Interviewer: The target is dihydrolipoamide acyltransferase from Bacillus, possibly a single domain of it: MNFQIDSLGKYEYVVQEKDLASNWENDVEVLATPVLLWLAEVACMEAIKNQIEENYMSLGLGHYEMKHLAPSLHNEKVTINSKLIKADKNKLLFEVEAFDESNKILSGFHERAVVKKEKFSKKLDEKREAVKING

The starting nanobody, numbered sequentially along its chain, is: QVQLQESGGGLVQPGGSLRLSCAASGSISNIKAMGWYRQDPGKGRELVALILSGGTTIYAGSVKGRFTISRDNAKNTVYLEMSSLKPEDTAVYYCNARQPRRDSFSEPFWGQGTQVTVSS

Predicted complex (target, then binder):
């Protein structure tokens, strides 16, 4: 697979009550940072969805210097944009920016690995067997 | 409004070392990332190394362990220490800086490039 540098992803999401930090053990009614990071990963997957073969998937490896810059409210629309800036073997690096209706709310970088679904599933089965033996 | 000045390229034998420098000037207080790209004739630029504003470094697999990117904040200068150089490292090396924008991806700025040639 050849991933095209500068491929763009976009994901739009309306903040739900379940996404508020008050439902993430932090008593404030704004979009929780871990939810925003989940949305960043979705936008990165969107950037490459038409370039990834059916028997492959991408897995999140890391977030680098992700900064949550401003709060967002329940029912606000957030837009997450991603750009592929490095494709090195099976490793992909994305620039990420996100916005709500008023502000830039996220800036940073995200890395994903492209893996074969069957190979990864076999690895999980091996882990399941090992956990049973120790349990 | 970011200006980048590269130096340090040249001709070196296989196994040799070079240090590239890139001095940034202009409106540089909020640069998100700086780094080095390289380009073979007829091909696109590929990322070689990136250093983020918080100090995180990211490398292409082909140079990891041989190249080191570093930043001198006082001089607003980024360095690429290249060791164990191979003929396949021959390319024009471009300094890049990414400056945040309010409503889109960071704006890229490029130096003019410096030639690195690894040849016996």
């Amino acid at each position: 697979m050849n991933f095209q540098i500068d491929s763009l992803g976009k994901y739009e999401y309306v903040v739900q009550e379940k996404d508020l930090a008050s439902n993430w053990e932090n008593d404030v009614e704004v979009l929780a940072t871990p939810v925003l990071l989940w949305l960043a990963e979705v936008a990165c997957m969107e950037a490459i969805k038409n370039q990834i073969e059916e028997n492959y998937m991408s897995l999140g490896l890391g977030h680098y210097e992700m900064k949550h810059l401003a709060p967002s409210l329940h029912n606000e629309k957030v837009t997450i944009n991603s750009k592929l800036i490095k494709a090195d073997k099976n490793k992909l690096l994305f620039e990420v920016e996100a916005f709500d209706e008023s502000n830039k709310i996220l800036s940073g970088f995200h890395e994903r690995a492209v893996v074969k679904k069957e190979k990864f599933s076999k690895k999980l089965d091996e882990k399941r067997e090992a956990v049973k033996i120790n349990g | 409004q970011v200006q980048l000045q590269e130096s340090g390229g040249g001709l070196v034998q296989p196994g040799g070392s070079l240090r590239l420098s890139c001095a940034a000037s202009g409106s540089i207080s909020n640069i998100k990332a700086m780094g080095w790209y390289r380009q073979d004739p007829g091909k696109g630029r590929e990322l070689v190394a990136l250093i983020l504003s918080g100090g995180t470094t990211i490398y292409a697999g082909s140079v990891k362990g041989r190249f080191t990117i570093s930043r001198d904040n006082a001089k607003n200068t980024v360095y690429l220490e290249m060791s164990s150089l191979k003929p396949e490292d021959t390319a024009v090396y471009y300094c890049n800086a990414r400056q945040p924008r309010r409503d889109s991806f960071s704006e890229p700025f490029w130096g003019q490039g410096t030639q690195v040639t690894v040849s016996s």

Designer: Every structure and change in binding here is a computed prediction rather than a laboratory measurement.

Interviewer: What happens with Gly54Phe, in CDR2?

Designer: That mutant scores below the starting design. Gly54 makes a backbone hydrogen bond to the target's Glu65. Phenylalanine keeps it and lays its ring against target Glu65 and Lys67. Those charged neighbours may be poor company for a hydrophobic ring, or the loop may need glycine's flexibility. Gly54 stays.

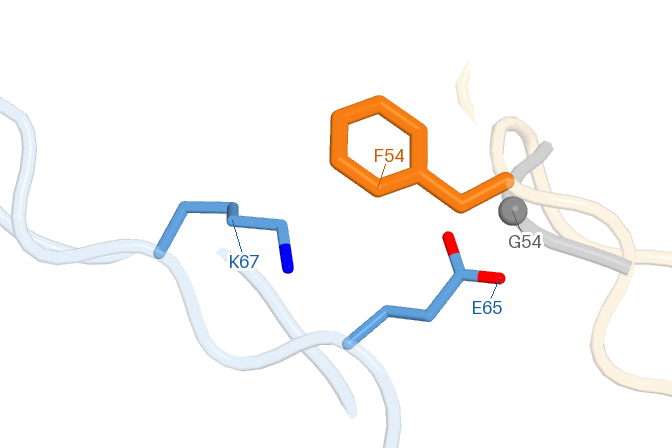
Gly54Phe near target Glu65 and Lys67, with the old residue in gray, the new one in orange and the target's residues in blue. The close-ups each come from a single predicted structure, whose polar contacts are dashed; the text follows the consensus of the predictions, so the two can differ.

Interviewer: And Phe105Asn, in CDR3?

Designer: It scores above the starting design and becomes the best design so far. Phenylalanine rests against the target's Leu8, Asn81, Ser82, Lys83 and Glu95, a mostly polar patch. Asparagine hydrogen-bonds to Asn81 and touches Glu97, which probably suits that surface better. The loop also resettles: binder Ser106 moves its hydrogen bonds from target Glu95 to Glu97, and binder Ser104 gains a backbone bond to target Lys104.

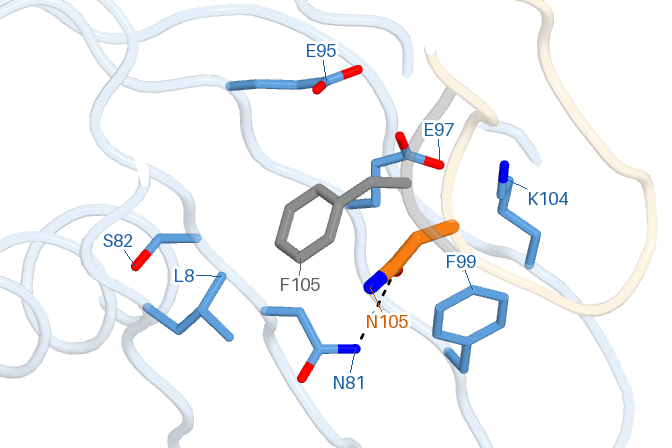
Phe105Asn with nearby target residues, including Leu8, Asn81, Glu95 and Glu97.

Interviewer: What about Ser104Glu next door?

Designer: This one scores below the best design so far, so serine remains. Glutamate leans on target Leu8 and gives up serine's backbone bond to target Lys104. The binder's Arg101 loses its own bond to that lysine, and Asn105 lets go of target Asn81. A new salt bridge from binder Glu107 to target Lys83 apparently cannot make up for the disturbed loop.

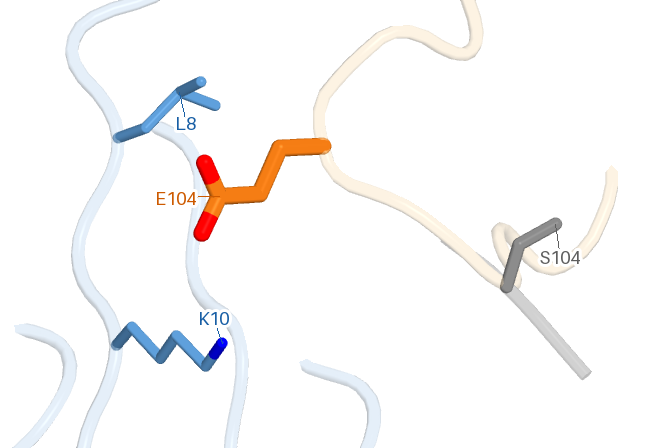
Ser104Glu near target Leu8 and Lys10, with the earlier binder overlaid on the new pose.

Interviewer: How does Gln99Leu + Pro108Gln fare, both in CDR3?

Designer: The pair scores above the best design so far, and both mutations carry forward. Position 99 has no consistent target contact before or after, and Gln108 only grazes target Lys83. Elsewhere, binder Lys32 gains a hydrogen bond to the backbone of target Val96, while binder Arg98 settles against target Ile85 and no longer sits close to the positive Lys83. The benefit may come through loop shape, but neither mutation can be credited separately.

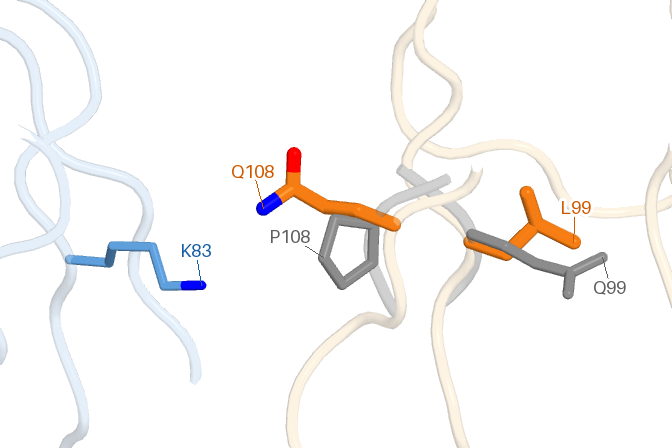
Gln99Leu + Pro108Gln, with target Lys83 drawn.

Interviewer: What does Pro100Glu do in the same loop?

Designer: It scores above that double mutant, giving a new best design so far. Proline hardly reaches the target's Lys104, whereas glutamate forms a salt bridge with it and a hydrogen bond to target Ser107. These seem to outweigh having the target's negative Glu97 nearby. In the framework, binder Tyr37 gains a hydrogen bond to the backbone of target Ile85, though Lys32 loses its bond to Val96.

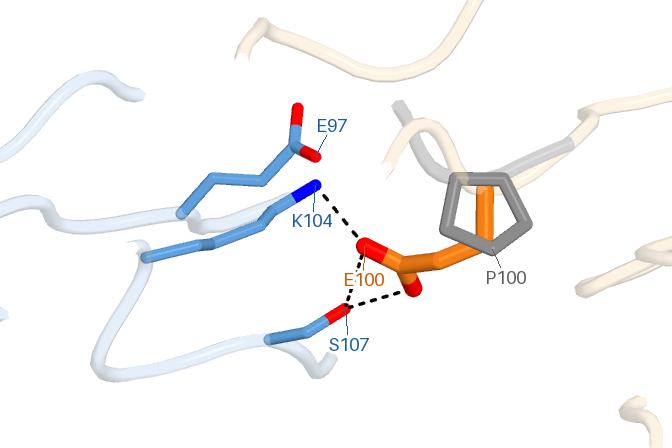
Pro100Glu with target Glu97, Lys104 and Ser107.

Interviewer: And Arg98Tyr, near the base of CDR3?

Designer: The mutant scores below the best design so far. Arginine both lies against target Ile85 and forms a salt bridge with target Glu95. Tyrosine touches both residues but has no positive charge to offer. The lost bridge is the likely cost, and Arg98 is kept.

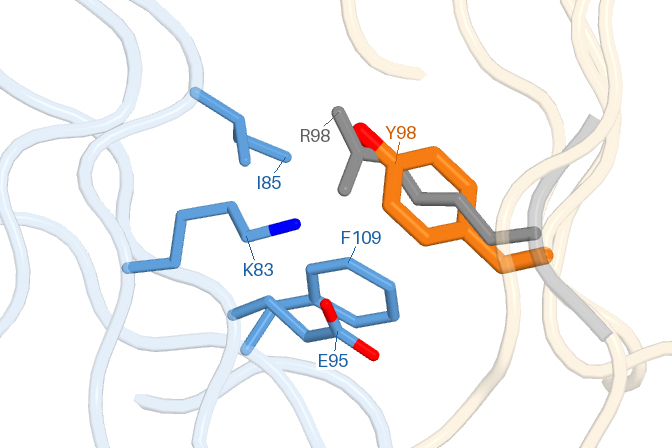
Arg98Tyr among target Lys83, Ile85, Glu95 and Phe109.

Interviewer: Back in CDR2, what comes of Leu52Tyr?

Designer: It scores far below the best design so far and is dropped. Leucine fits against the target's Glu65 and Phe109. With tyrosine, the prediction finds no reliable binding arrangement, so there are no new contacts to interpret. A long, rigid ring may be too much for that space.

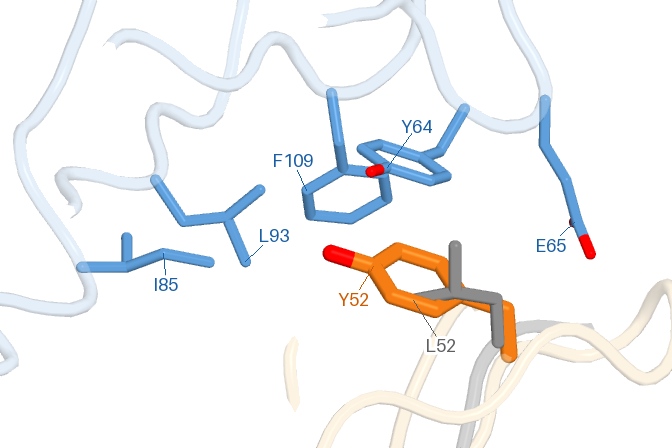
Leu52Tyr overlaid on the earlier design's pose, near target Tyr64, Glu65 and Phe109.

Interviewer: How about Glu100Tyr?

Designer: Tyrosine scores below glutamate, which stays. The ring lies against target Leu69, Lys104 and Ser107 and removes the like-charge pairing with Glu97. However, the salt bridge to Lys104 and the hydrogen bond to Ser107 both disappear. That suggests the polar interactions are worth more here than extra packing.

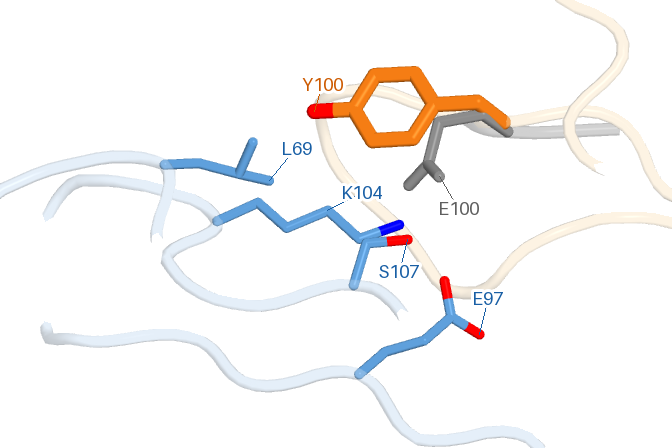
Glu100Tyr with target Leu69, Glu97, Lys104 and Ser107.

Interviewer: What happens with Leu52Tyr + Gln108Glu?

Designer: Together they score far below the best design so far, and neither is kept. Tyr52 now contacts target Tyr64 as well as Glu65 and Phe109, but binder Gly55 and Thr56 lose their backbone bonds to Glu65. Gln108, which hydrogen-bonds to target Asp6 in the best design so far, becomes an acid beside that acid, although it gains a salt bridge to target Lys83. Tyrosine alone already scores far below, so it could account for the drop, leaving glutamate's own effect unclear.

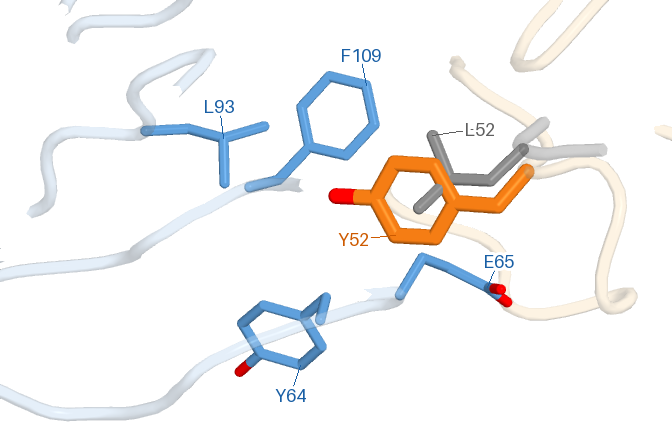
Leu52Tyr in the double mutant, with target Tyr64, Glu65, Leu93 and Phe109.

Interviewer: And Ala33Ile, in CDR1?

Designer: That mutant scores far below the best design so far. Alanine just brushes target Phe109, and with isoleucine the model cannot place the nanobody with confidence. Light contact need not mean spare room: a branched side chain may crowd the interface or the neighbouring binder loops. Ala33 remains.

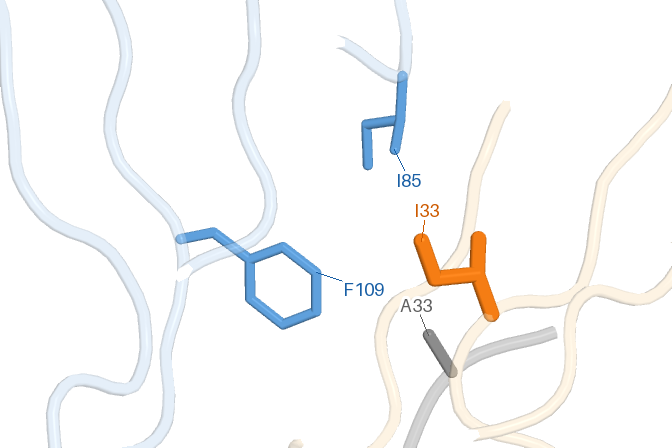
Ala33Ile near target Ile85 and Phe109.

Interviewer: What does Leu52Ile + Ser104Gly give?

Designer: It scores below the best design so far and is set aside. Isoleucine keeps leucine's contacts with target Glu65 and Phe109, and glycine keeps serine's backbone bond to target Lys104. Nearby, though, binder Glu100 loses its hydrogen bond to target Ser107, and Arg101 loses its bond to Lys104. Binder Lys32 and Arg98 also end up near target lysines. This mutant alone cannot tell us which mutation is responsible.

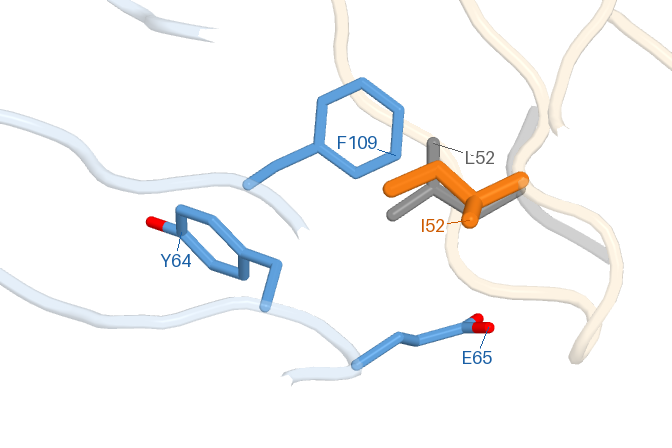
Leu52Ile in the double mutant, with target Tyr64, Glu65 and Phe109.

Interviewer: Then what about Leu52Ile by itself?

Designer: It scores about level with the best design so far, so leucine stays. Isoleucine again meets target Glu65 and Phe109. Binder Ala33 and Leu50 gain contact with Phe109, while Tyr37 loses its bond to target Ile85. A similarly sized aliphatic side chain seems acceptable here, which points to Ser104Gly as the liability in the pair, perhaps because glycine loosens CDR3.

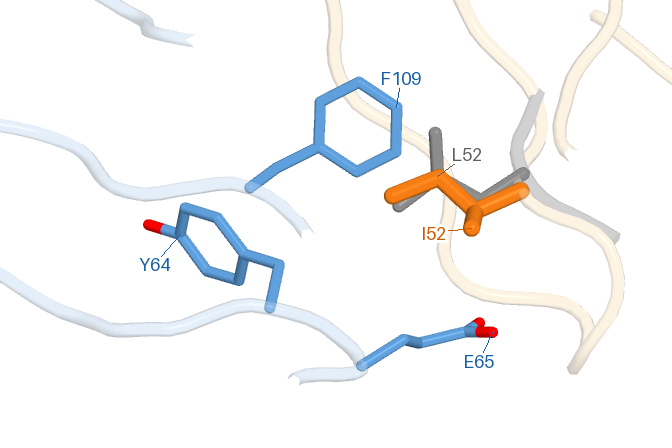
Leu52Ile alone, with target Tyr64, Glu65 and Phe109.

Interviewer: How does Ile58Asp + Ser106Lys turn out?

Designer: This pair scores far below the best design so far and is not carried forward. In CDR2, Ile58 makes a hydrophobic contact with target Leu93. Aspartate trades that for a salt bridge to target Lys86 and comes close to the target's negative Glu111. In CDR3, Ser106 hydrogen-bonds to target Glu97 through both backbone and side chain. Lysine lies against Glu95 and Glu97 without those bonds or a salt bridge. Either loss could matter, and their effects cannot be separated.

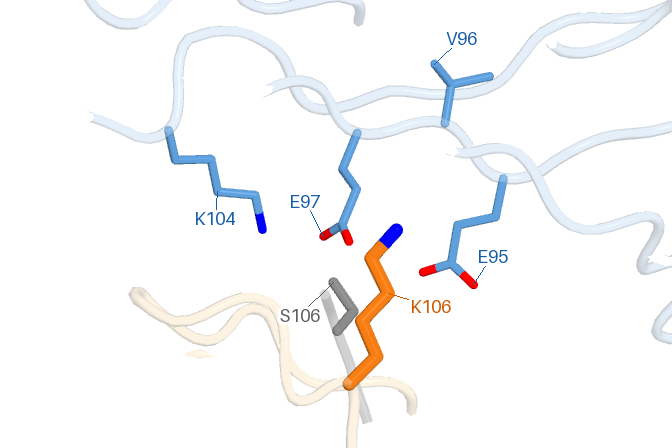
Ser106Lys in the double mutant, with target Glu95, Val96, Glu97 and Lys104.

Interviewer: What about Arg101Gln, in CDR3?

Designer: It scores much the same as the best design so far, and arginine is retained. Arg101 holds target Lys104 through its backbone, and glutamine does likewise, so the positive charge appears dispensable.

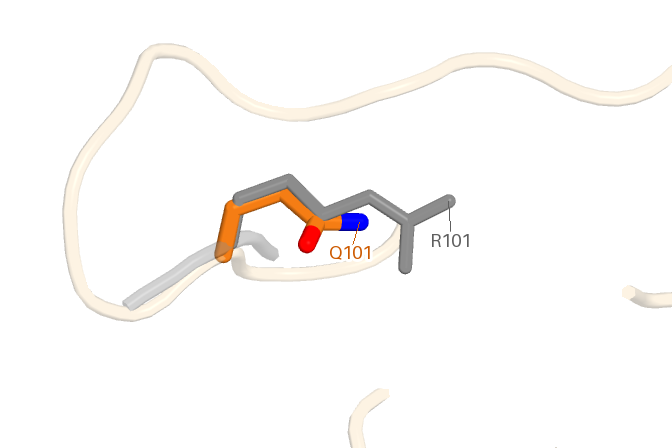
Arg101Gln, with no target residue near enough to be drawn.

Interviewer: And Arg101Trp?

Designer: Tryptophan scores far below the best design so far. It keeps the backbone bond to target Lys104, adds one to Glu97, and presses against Asn81 and Glu97. Meanwhile, binder Ser104, Asn105 and Ser106 each lose a hydrogen bond, to target Lys104, Asn81 and Glu97 respectively. The bulky ring seems to displace its neighbours from their partners, so Arg101 stays.

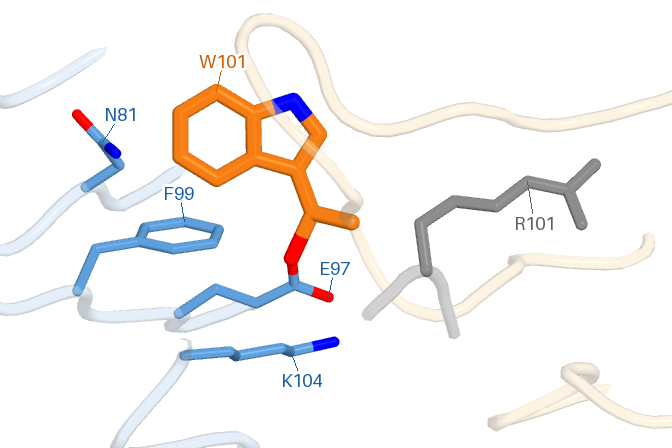
Arg101Trp near target Asn81, Glu97, Phe99 and Lys104, with the earlier binder overlaid on the new pose.

Interviewer: Which design comes out best overall?

Designer: The one carrying Gln99Leu + Pro100Glu + Phe105Asn + Pro108Gln. It scores far above the starting design, and its interface is predicted with confidence.

Its sequence is: QVQLQESGGGLVQPGGSLRLSCAASGSISNIKAMGWYRQDPGKGRELVALILSGGTTIYAGSVKGRFTISRDNAKNTVYLEMSSLKPEDTAVYYCNARLERRDSNSEQFWGQGTQVTVSS

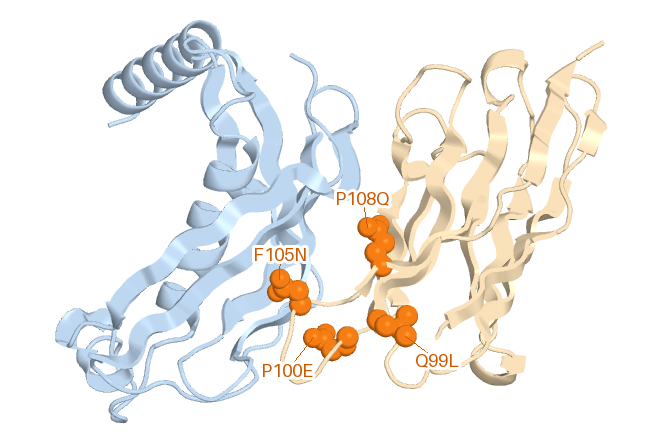
The whole final complex, with the target pale blue, the binder pale orange and the side chains that differ from the start as orange spheres.

Interviewer: So what does this target want from a binder?

Designer: The predictions favor polar partners along its exposed strands. Binder Lys32 pairs with target Glu95 and Glu97, and Arg98 with Glu95. CDR3 does best with an acid at 100 for target Lys104 and Ser107, and asparagine at 105 for target Asn81. Serines at 104 and 106 complete that network, while 101 accepts arginine or glutamine. Leu99 and Gln108 are favored as a pair.

In CDR2, the predictions favor leucine or isoleucine at 52 against target Phe109, and glycine at 54, with the backbone of 54 to 56 holding target Glu65. The best design also keeps Ile58 against target Leu93, and a small alanine at 33 in CDR1.

They disfavor extra bulk at 33, glutamate and probably glycine at 104, and aromatic rings at 52, 54, 98, 100, 101 and 105. On this surface, added packing is not expected to repay the loss of an existing salt bridge or hydrogen-bond network.